# Minibinder variants against a polymer-forming cytoskeletal protein

The target is a polymer-forming cytoskeletal protein from Pseudomonadota.

Target sequence: MNSENGKIEGSITVNADFELNGMVTGSVVVEVGAFFRLNGMVLGDLILKAGSEAEVNGVLQGNAINEAGKLTVAGVVKGSLIGDANISPGAIIQ

Starting binder, the initial baseline: MEYLRFILEDVDGNTYTVTVDLEKEKVIEQTASNGEKIKANVVVDEEMIFVSIGTKDGRYFFLLSSDLDNLDPEVLGPKDKVKSVKVEKIKDIQ

The two are predicted to dock like this:
């Protein structure tokens, strides 16, 4: 799985399996068939398209918007959670 | 040369020490009192320093102002597992 430990300026689209240990300053869109693992920080929104998957173990400053993907939250979502999610014990939705 | 040392004590009595080289924007020391291999990461931004500490029991996230006049980090999560966190400026590493 590809990973990023540094800073990405702006928004990204995840179209293959990807792990962020660093920071994205914009939003992240997860496309069909892709898996996104957040271990770092996203300052914008996280948007899951139908058939995508994401795991939030880090910090999402914006909203988590699930458009019929598979979302698991074990970390921190500072914004709103829109759509379905599997929320692990200890997760923080603010 | 400017270095920051994060000293985290969890509620179970474990101590994690993470030292950051601010010039190179990378973690140069990361140790746990229990001998665990941890995975720490740093992102240095114009306004903030983001530090994550990945342990077997979860991930800790800290945010510090880049002006370094305030060394009291914000604990982004999980706050209930953090007994204390201290940040020190270190000029020289032996």
């Amino acid at each position: 799985m590809n990973s990023e430990n540094g800073k990405i300026e702006g928004s990204i689209t995840v179209n293959a399996d990807f792990e962020l240990n660093g920071m994205v300053t914009g939003s992240v869109v997860v496309e069909v068939g892709a898996f996104f693992r957040l271990n770092g920080m996203v300052l914008g929104d996280l948007i899951l398209k139908a058939g995508s998957e994401a795991e939030v173990n880090g910090v999402l400053q914006g909203n988590a918007i699930n458009e019929a993907g598979k979302l698991t939250v074990a970390g921190v979502v500072k914004g709103s959670l829109i759509g379905d999610a599997n929320i692990s014990p200890g997760a923080i939705i603010q | 040369m400017e270095y920051l040392r994060f000293i985290l004590e969890d509620v179970d009595g474990n101590t994690y020490t993470v030292t950051v080289d601010l010039e190179k924007e990378k973690v140069i020391e990361q140790t746990a009192s229990n001998g665990e291999k941890i995975k720490a990461n740093v992102v240095v931004d114009e306004e903030m320093i983001f530090v994550s500490i990945g342990t077997k029991d979860g991930r800790y996230f800290f945010l510090l102002s880049s002006d370094l006049d305030n060394l009291d980090p914000e604990v982004l999560g999980p706050k209930d597992k953090v007994k204390s966190v201290k940040v020190e400026k270190i000029k020289d590493i032996q």

All structures, and every gain, loss or neutral effect described here, are computed rather than measured.

## The binder's sheet and adjoining loop

F50L+R59K changes binder Phe50, which lies against target Met23, Gly40 and Met41, and Arg59, which rests on target Asn39. Predicted affinity decreases. Leu50 reaches only Met41 and Lys59 just grazes Asn39. Binder Leu63 picks up target Met41, but the smaller side chains probably leave too much surface uncovered.

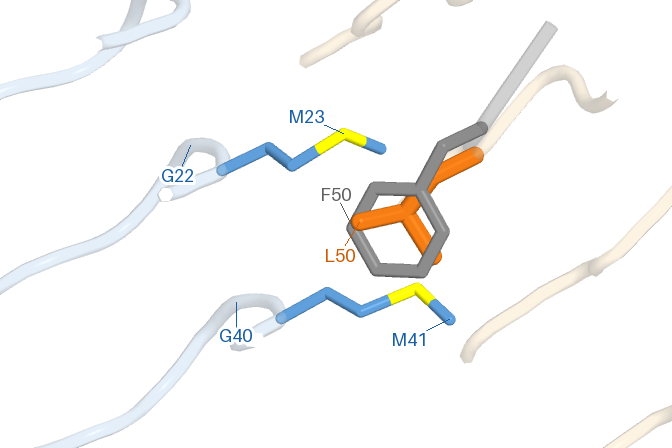
F50L near target Met23, Gly40 and Met41, with the old side chain gray, the new one orange and target residues blue. Each close-up shows one of several predicted models, with close polar atoms joined by dashes; the text follows the consensus of the predictions, so the two can differ.

K39H+E74R replaces binder Lys39, a strand residue with no steady contact here, and Glu74, a loop residue salt-bridged to target Lys78. The variant ranks far lower and yields no reliable complex. Arginine may repel the target lysine, though His39 could also be responsible.

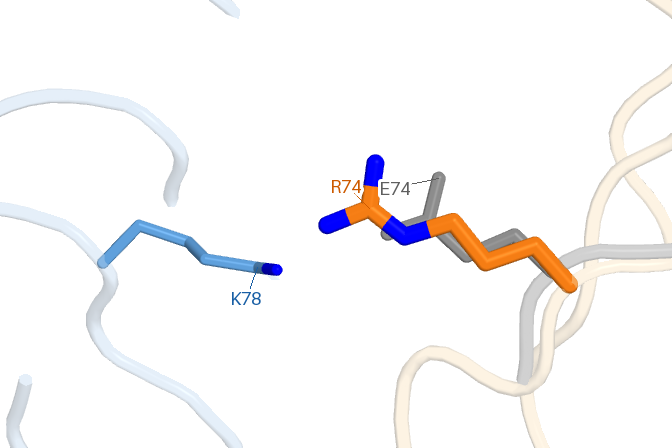
E74R beside target Lys78, overlaid on the baseline pose.

In G54T+L76V, binder Gly54 has no lasting target contact, while Leu76 in the loop touches target Val59. The pair is predicted to be tolerated, with about the same rank, and the baseline stays. Val76 keeps the Val59 contact, Thr54 makes none, and binder Leu63 meets target Met41. A smaller aliphatic group seems sufficient in this setting.

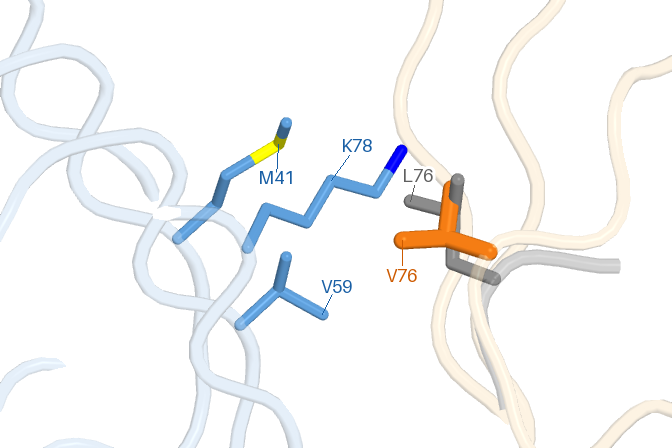
L76V with target Met41, Val59 and Lys78.

V43D+S52Y alters two strand positions: Val43 sits against target Lys7, Gly22 and Met23, and Ser52 brushes target Asn21. A large predicted loss follows, with no dependable pose. Burying a carboxylate against methionine is likely costly, and tyrosine may be too bulky for the serine's space.

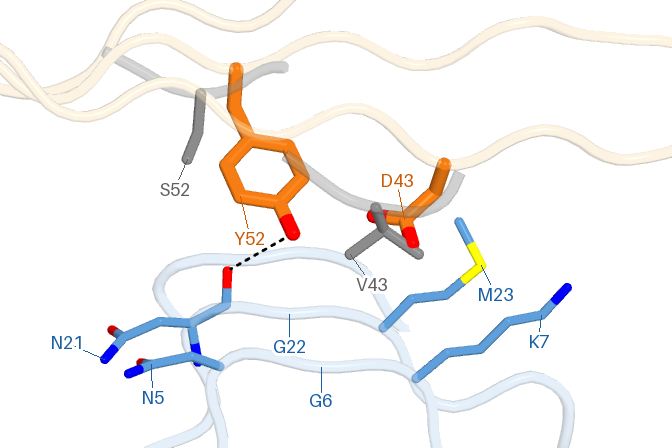
V43D+S52Y with target Lys7, Asn21, Gly22 and Met23.

R59F+P78K exchanges binder Arg59, on target Asn39, and Pro78, a loop residue without a steady partner. Predicted affinity increases, and this variant becomes the baseline. Phe59 covers target Asn39 and Asn57, the new lysine lightly touches target Ile92, and binder Asn41 adds packing against target Asn21. The Glu74 salt bridge disappears. A flat ring may suit the two asparagine amides, but either substitution could account for the gain.

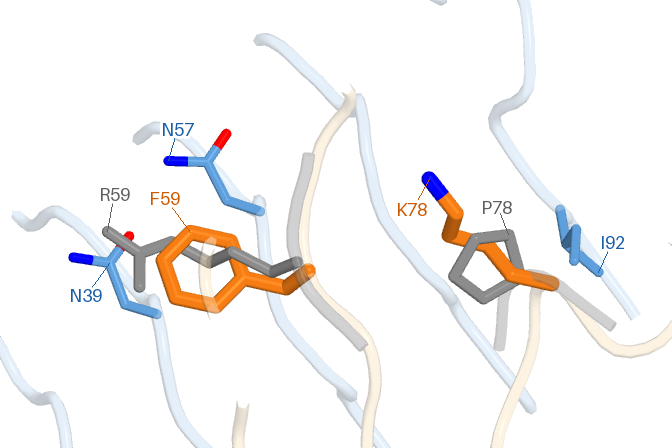
R59F+P78K with target Asn39, Asn57 and Ile92.

F59L+L76W replaces that ring along with binder Leu76, the partner of target Val59. The modelled interaction gets weaker. Trp76 spreads across target Val59, Val76, Lys78 and Ile92, but Leu59 retains only target Asn39. Elsewhere, the Glu74 bridge returns and binder Asp45 and Met48 gain packing, while binder Lys39 loses a salt bridge to target Glu19 and binder Asn41 and Phe61 lose some packing. The tryptophan may gain its contacts by shifting the binder.

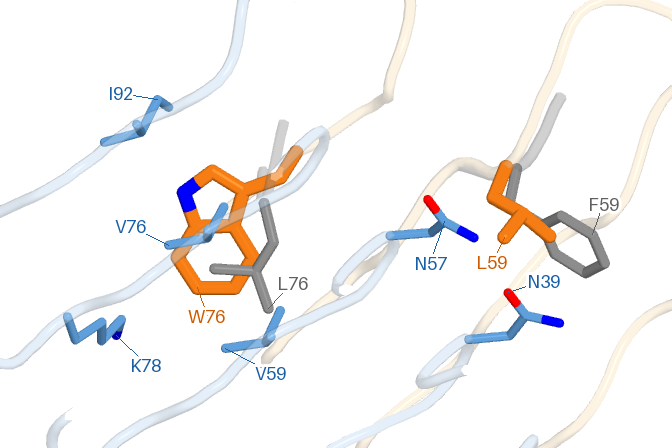
F59L+L76W with target Asn39, Asn57, Val59 and Ile92, the baseline binder overlaid on the new pose.

F61H+L63T changes neighbors on one strand. Phe61 lies over target Asn39, Gly40, Gly58 and Val59, and Leu63 skims target Met41. The result is a predicted gain, and both substitutions are carried forward. His61 hydrogen-bonds to the backbone of target Asn39 while still covering Gly58 and Val59; Thr63 has no steady contact. A ring that also satisfies an exposed backbone group plausibly helps, although its effect is not isolated.

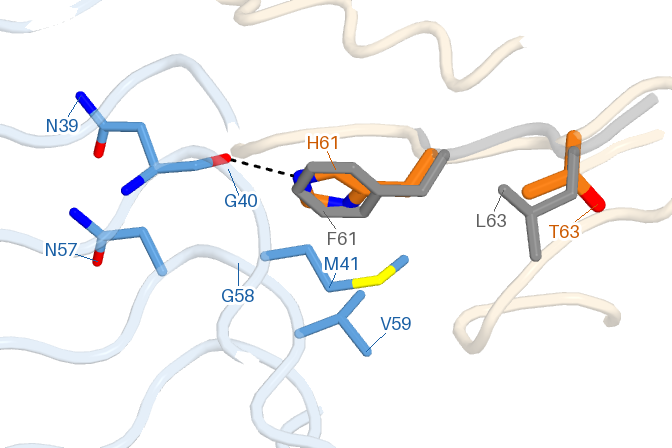
F61H+L63T with target Asn39, Met41, Gly58 and Val59.

Q30E+L76V pairs binder Gln30, which has no regular partner, with Leu76, now in light contact with target Met41, Val59 and Val76. This variant ranks lower. The new valine rests on Val59 and Glu30 makes no steady contact, so the contacts do not explain the loss. L76V appeared in a neutral pair earlier, which suggests that Glu30 or the changed background matters.

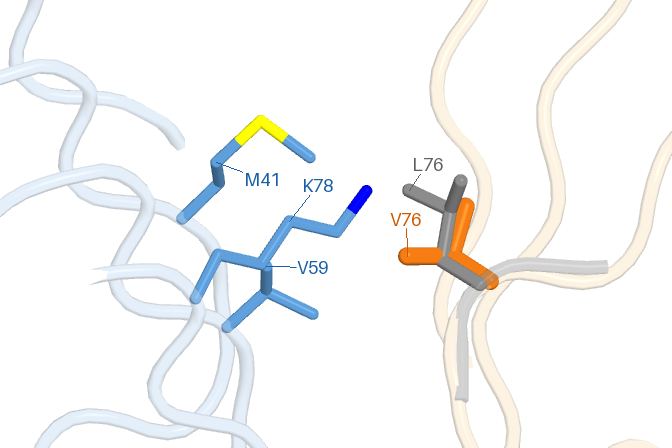
L76V among target Met41, Val59 and Lys78.

## The polar contacts and neighboring rings

K39Y+N41A affects two polar residues on one binder strand. Lys39 forms a salt bridge with target Glu19, and Asn41 lies against target Asn5 and Asn21, hydrogen-bonding to the backbone of both. Predicted affinity decreases sharply, and the binder cannot be placed with confidence. Tyrosine lacks the charge and alanine the amide, so both sets of polar bonds are presumably lost.

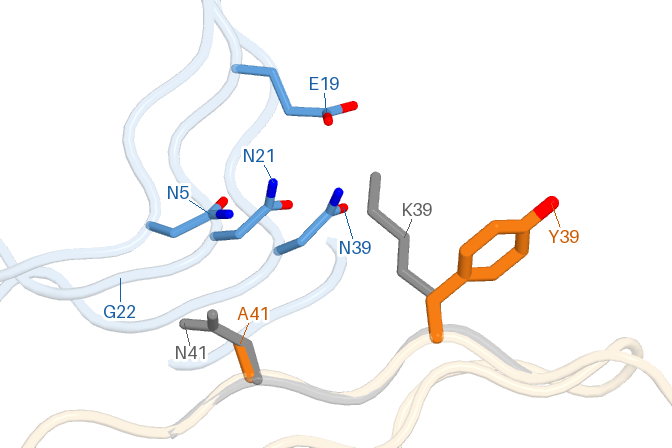
K39Y+N41A near target Asn5, Glu19 and Asn21, overlaid on the baseline pose.

F50H+L76P replaces the binder phenylalanine on target Met23, Gly40 and Met41, and the loop leucine that grazes target Met41, Val59 and Val76. The pair is predicted to be severely damaging, leaving the pose uncertain. Histidine is probably too polar to sit between two methionines, and proline may distort the loop.

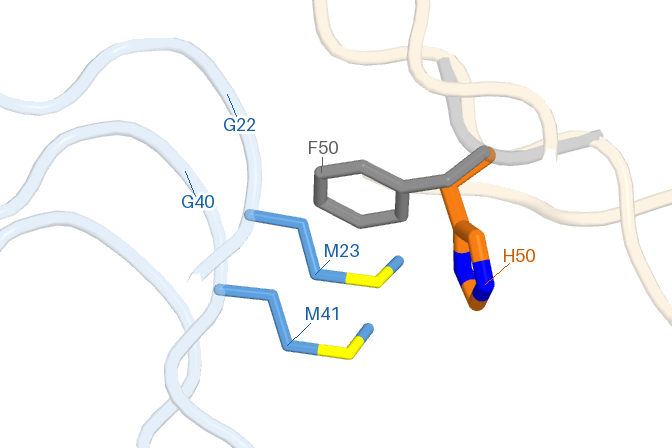
F50H near target Met23, Gly40 and Met41, overlaid on the baseline pose.

K39L+N41H returns to binder Lys39, paired with target Glu19, and Asn41, bonded to the backbone of target Asn5 and Asn21. The modelled interaction gets much weaker. Leu39 finds no steady partner, and His41 touches both asparagines without the hydrogen bonds. Occupying this space is apparently no substitute for the polar bonds.

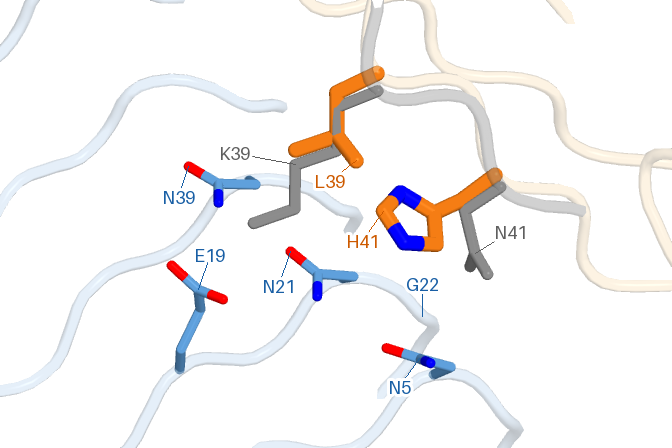
K39L+N41H with target Asn5, Glu19 and Asn21.

F59E+H61L changes binder Phe59, over target Asn39 and Asn57, and His61, which bonds to the Asn39 backbone and covers target Gly58 and Val59. The variant ranks much lower, and no convincing complex emerges. Leucine's side chain cannot hydrogen-bond, and glutamate likely pays to shed water without finding a positive partner.

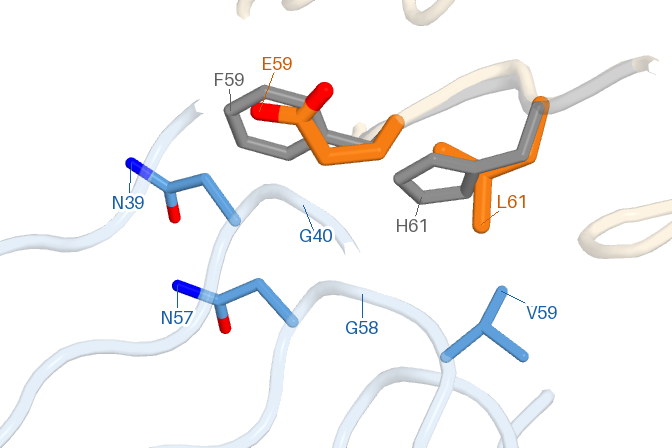
F59E+H61L near target Asn39, Asn57, Gly58 and Val59, overlaid on the baseline pose.

## The loops and strands around the interface

G77A+K78L alters the binder loop, where Gly77 brushes target Val76 and Ile92, and Lys78 brushes target Ala74 and Ile92. The predicted loss is large. Ala77 keeps only a faint touch on Val76, and Leu78 has no steady contact. Such light contacts hardly explain the size of the effect; the loop may need glycine's backbone freedom or lysine's polar tip.

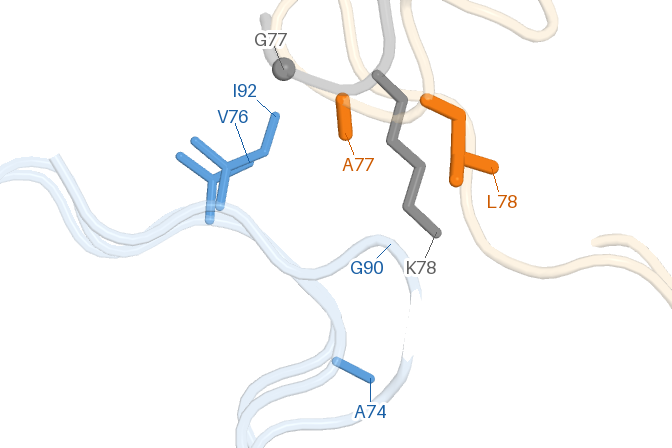
G77A+K78L with target Ala74, Val76, Gly90 and Ile92.

K39T+F59R replaces binder Lys39, the partner of target Glu19, and puts the original arginine in place of Phe59, on target Asn39 and Asn57. Predicted affinity decreases. Arg59 keeps both contacts and adds a hydrogen bond to the Asn39 backbone, but Thr39 engages nothing steadily and binder Phe50 loses target Met23. The missing salt bridge and packing may outweigh the new bond.

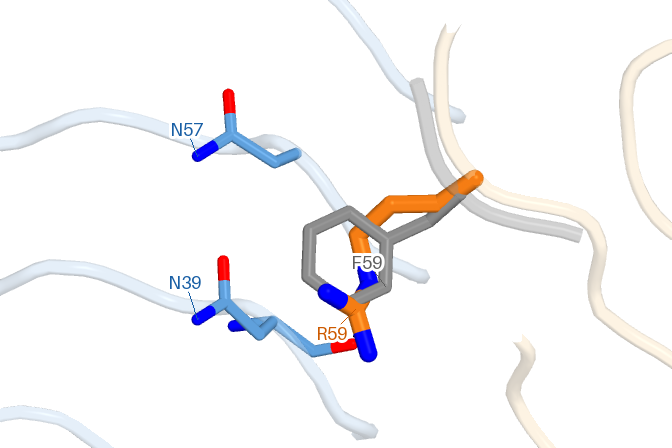
F59R with target Asn39 and Asn57.

E2R+G58V involves binder Glu2, near the N terminus, and Gly58, on the strand bearing Phe59. Neither has a steady target contact. The pair is predicted to be advantageous and joins the baseline. The new residues make no steady contacts either, yet binder Glu46 gains a salt bridge to target Lys7, and binder Lys78 hydrogen-bonds to the backbone of target Ala74 and Gly90. Binder Val43 loses target Lys7, and Phe59 loses target Asn57. The effect appears indirect, perhaps through valine stiffening the strand or a change in overall charge.

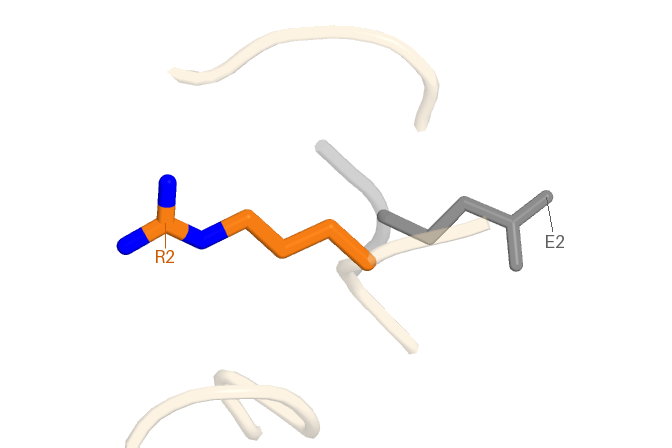
E2R, with no target residue close enough to be drawn.

K39A+K78Y replaces two binder lysines. Lys39 bridges to target Glu19 and now also hydrogen-bonds to target Asn21, while Lys78 bonds to the backbone of target Ala74 and Gly90. The variant falls far lower in rank, without a trustworthy pose. Neither replacement offers a charged amine on a flexible arm, which both sites appear to favor.

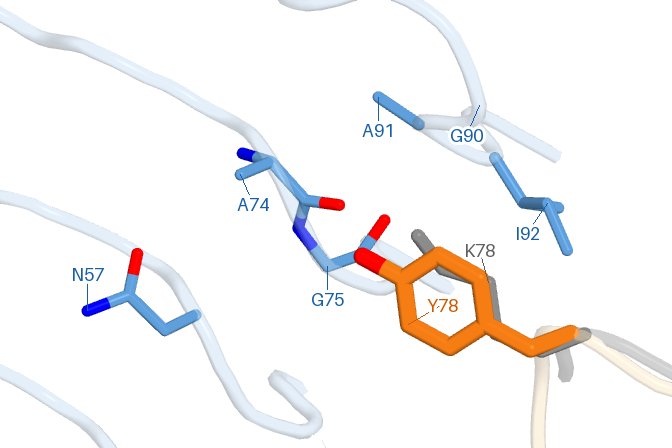
K78Y near target Ala74, Gly90 and Ile92, overlaid on the baseline pose.

N41Q+E46R changes binder Asn41, bonded to the backbone of target Asn5 and Asn21, and Glu46, the loop residue paired with target Lys7. Predicted affinity drops steeply, and the binder's placement is unresolved. Glutamine's extra carbon may push the amide out of position, while arginine would bring a like charge toward Lys7.

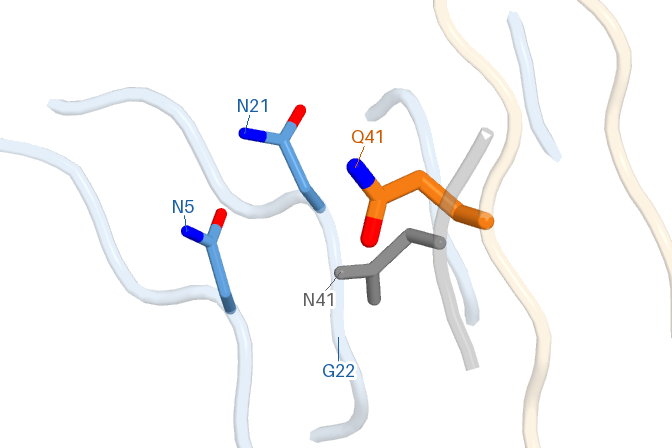
N41Q with target Asn5, Asn21 and Gly22.

H61W+T63M enlarges binder His61, which bonds to target Asn39 and covers Gly58 and Val59, and Thr63, which skims target Met41. The modelled interaction becomes far weaker, with no well-defined arrangement. The larger side chains may crowd the interface, and tryptophan is unlikely to reproduce histidine's hydrogen-bond geometry.

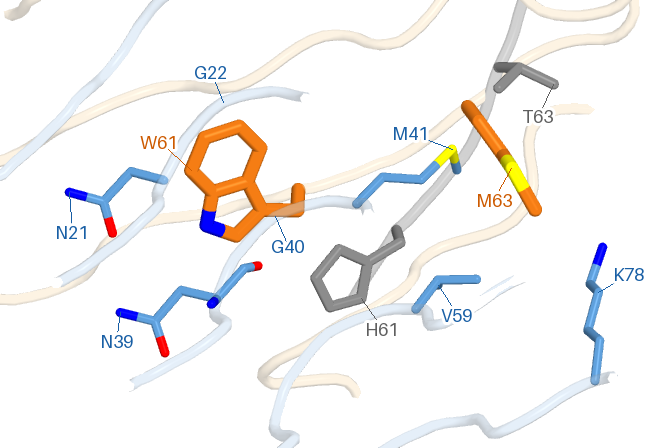
H61W+T63M with target Asn39, Gly40, Met41 and Val59.

D45G+M48K replaces binder Asp45, salt-bridged to target Lys7, and Met48, at the edge of target Met23. A large predicted loss results, and no pose is modelled reliably. Removing an acid and adding a base probably makes this area less welcoming to Lys7, and glycine may also loosen the strand.

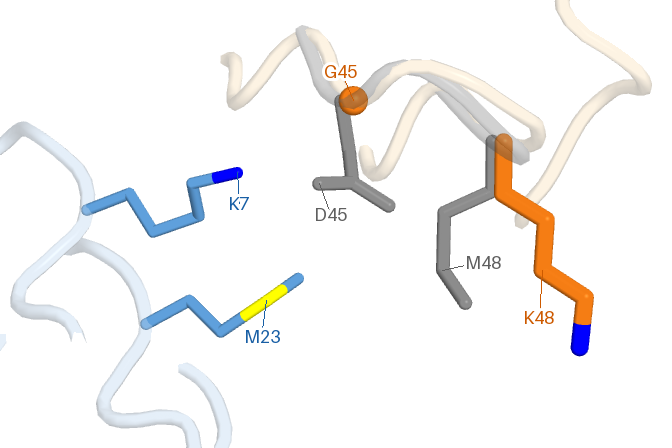
D45G+M48K near target Lys7 and Met23, overlaid on the baseline pose.

## What the predictions favor

The best design carries E2R+G58V+R59F+F61H+L63T+P78K. It ranks far higher than the starting binder, and its interface is predicted with confidence.

Best design: MRYLRFILEDVDGNTYTVTVDLEKEKVIEQTASNGEKIKANVVVDEEMIFVSIGTKDVFYHFTLSSDLDNLDPEVLGKKDKVKSVKVEKIKDIQ

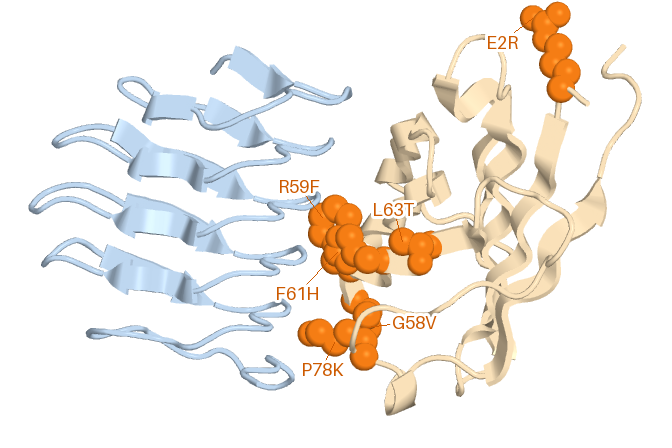
The whole complex, with the target pale blue, the binder pale orange and side chains that differ from the start as orange spheres.

Every substitution was made in a pair, so preferences at single positions remain inferences. The predictions favor nonpolar side chains over the target's methionines and glycines: binder Val43 on Gly22 and Met23, and Phe50 on Met23, Gly40 and Met41. They also favor binder Phe59 against target Asn39, and an aliphatic residue such as Leu76 against target Val59.

Exposed target backbone appears to want hydrogen-bonding groups of the right reach: binder Asn41 for target Asn5 and Asn21, His61 for target Asn39, and Lys78 for target Ala74 and Gly90. Complementary charges complete the interface, with binder Lys39 at target Glu19, and binder Asp45 and Glu46 at target Lys7.

The predictions disfavor removing these charges or bonding groups, placing polar or smaller residues at binder positions 43 and 50, adding bulk at 61 and 63, and altering the loop at Gly77 and Lys78. Extra contacts from a large side chain do not by themselves raise predicted affinity.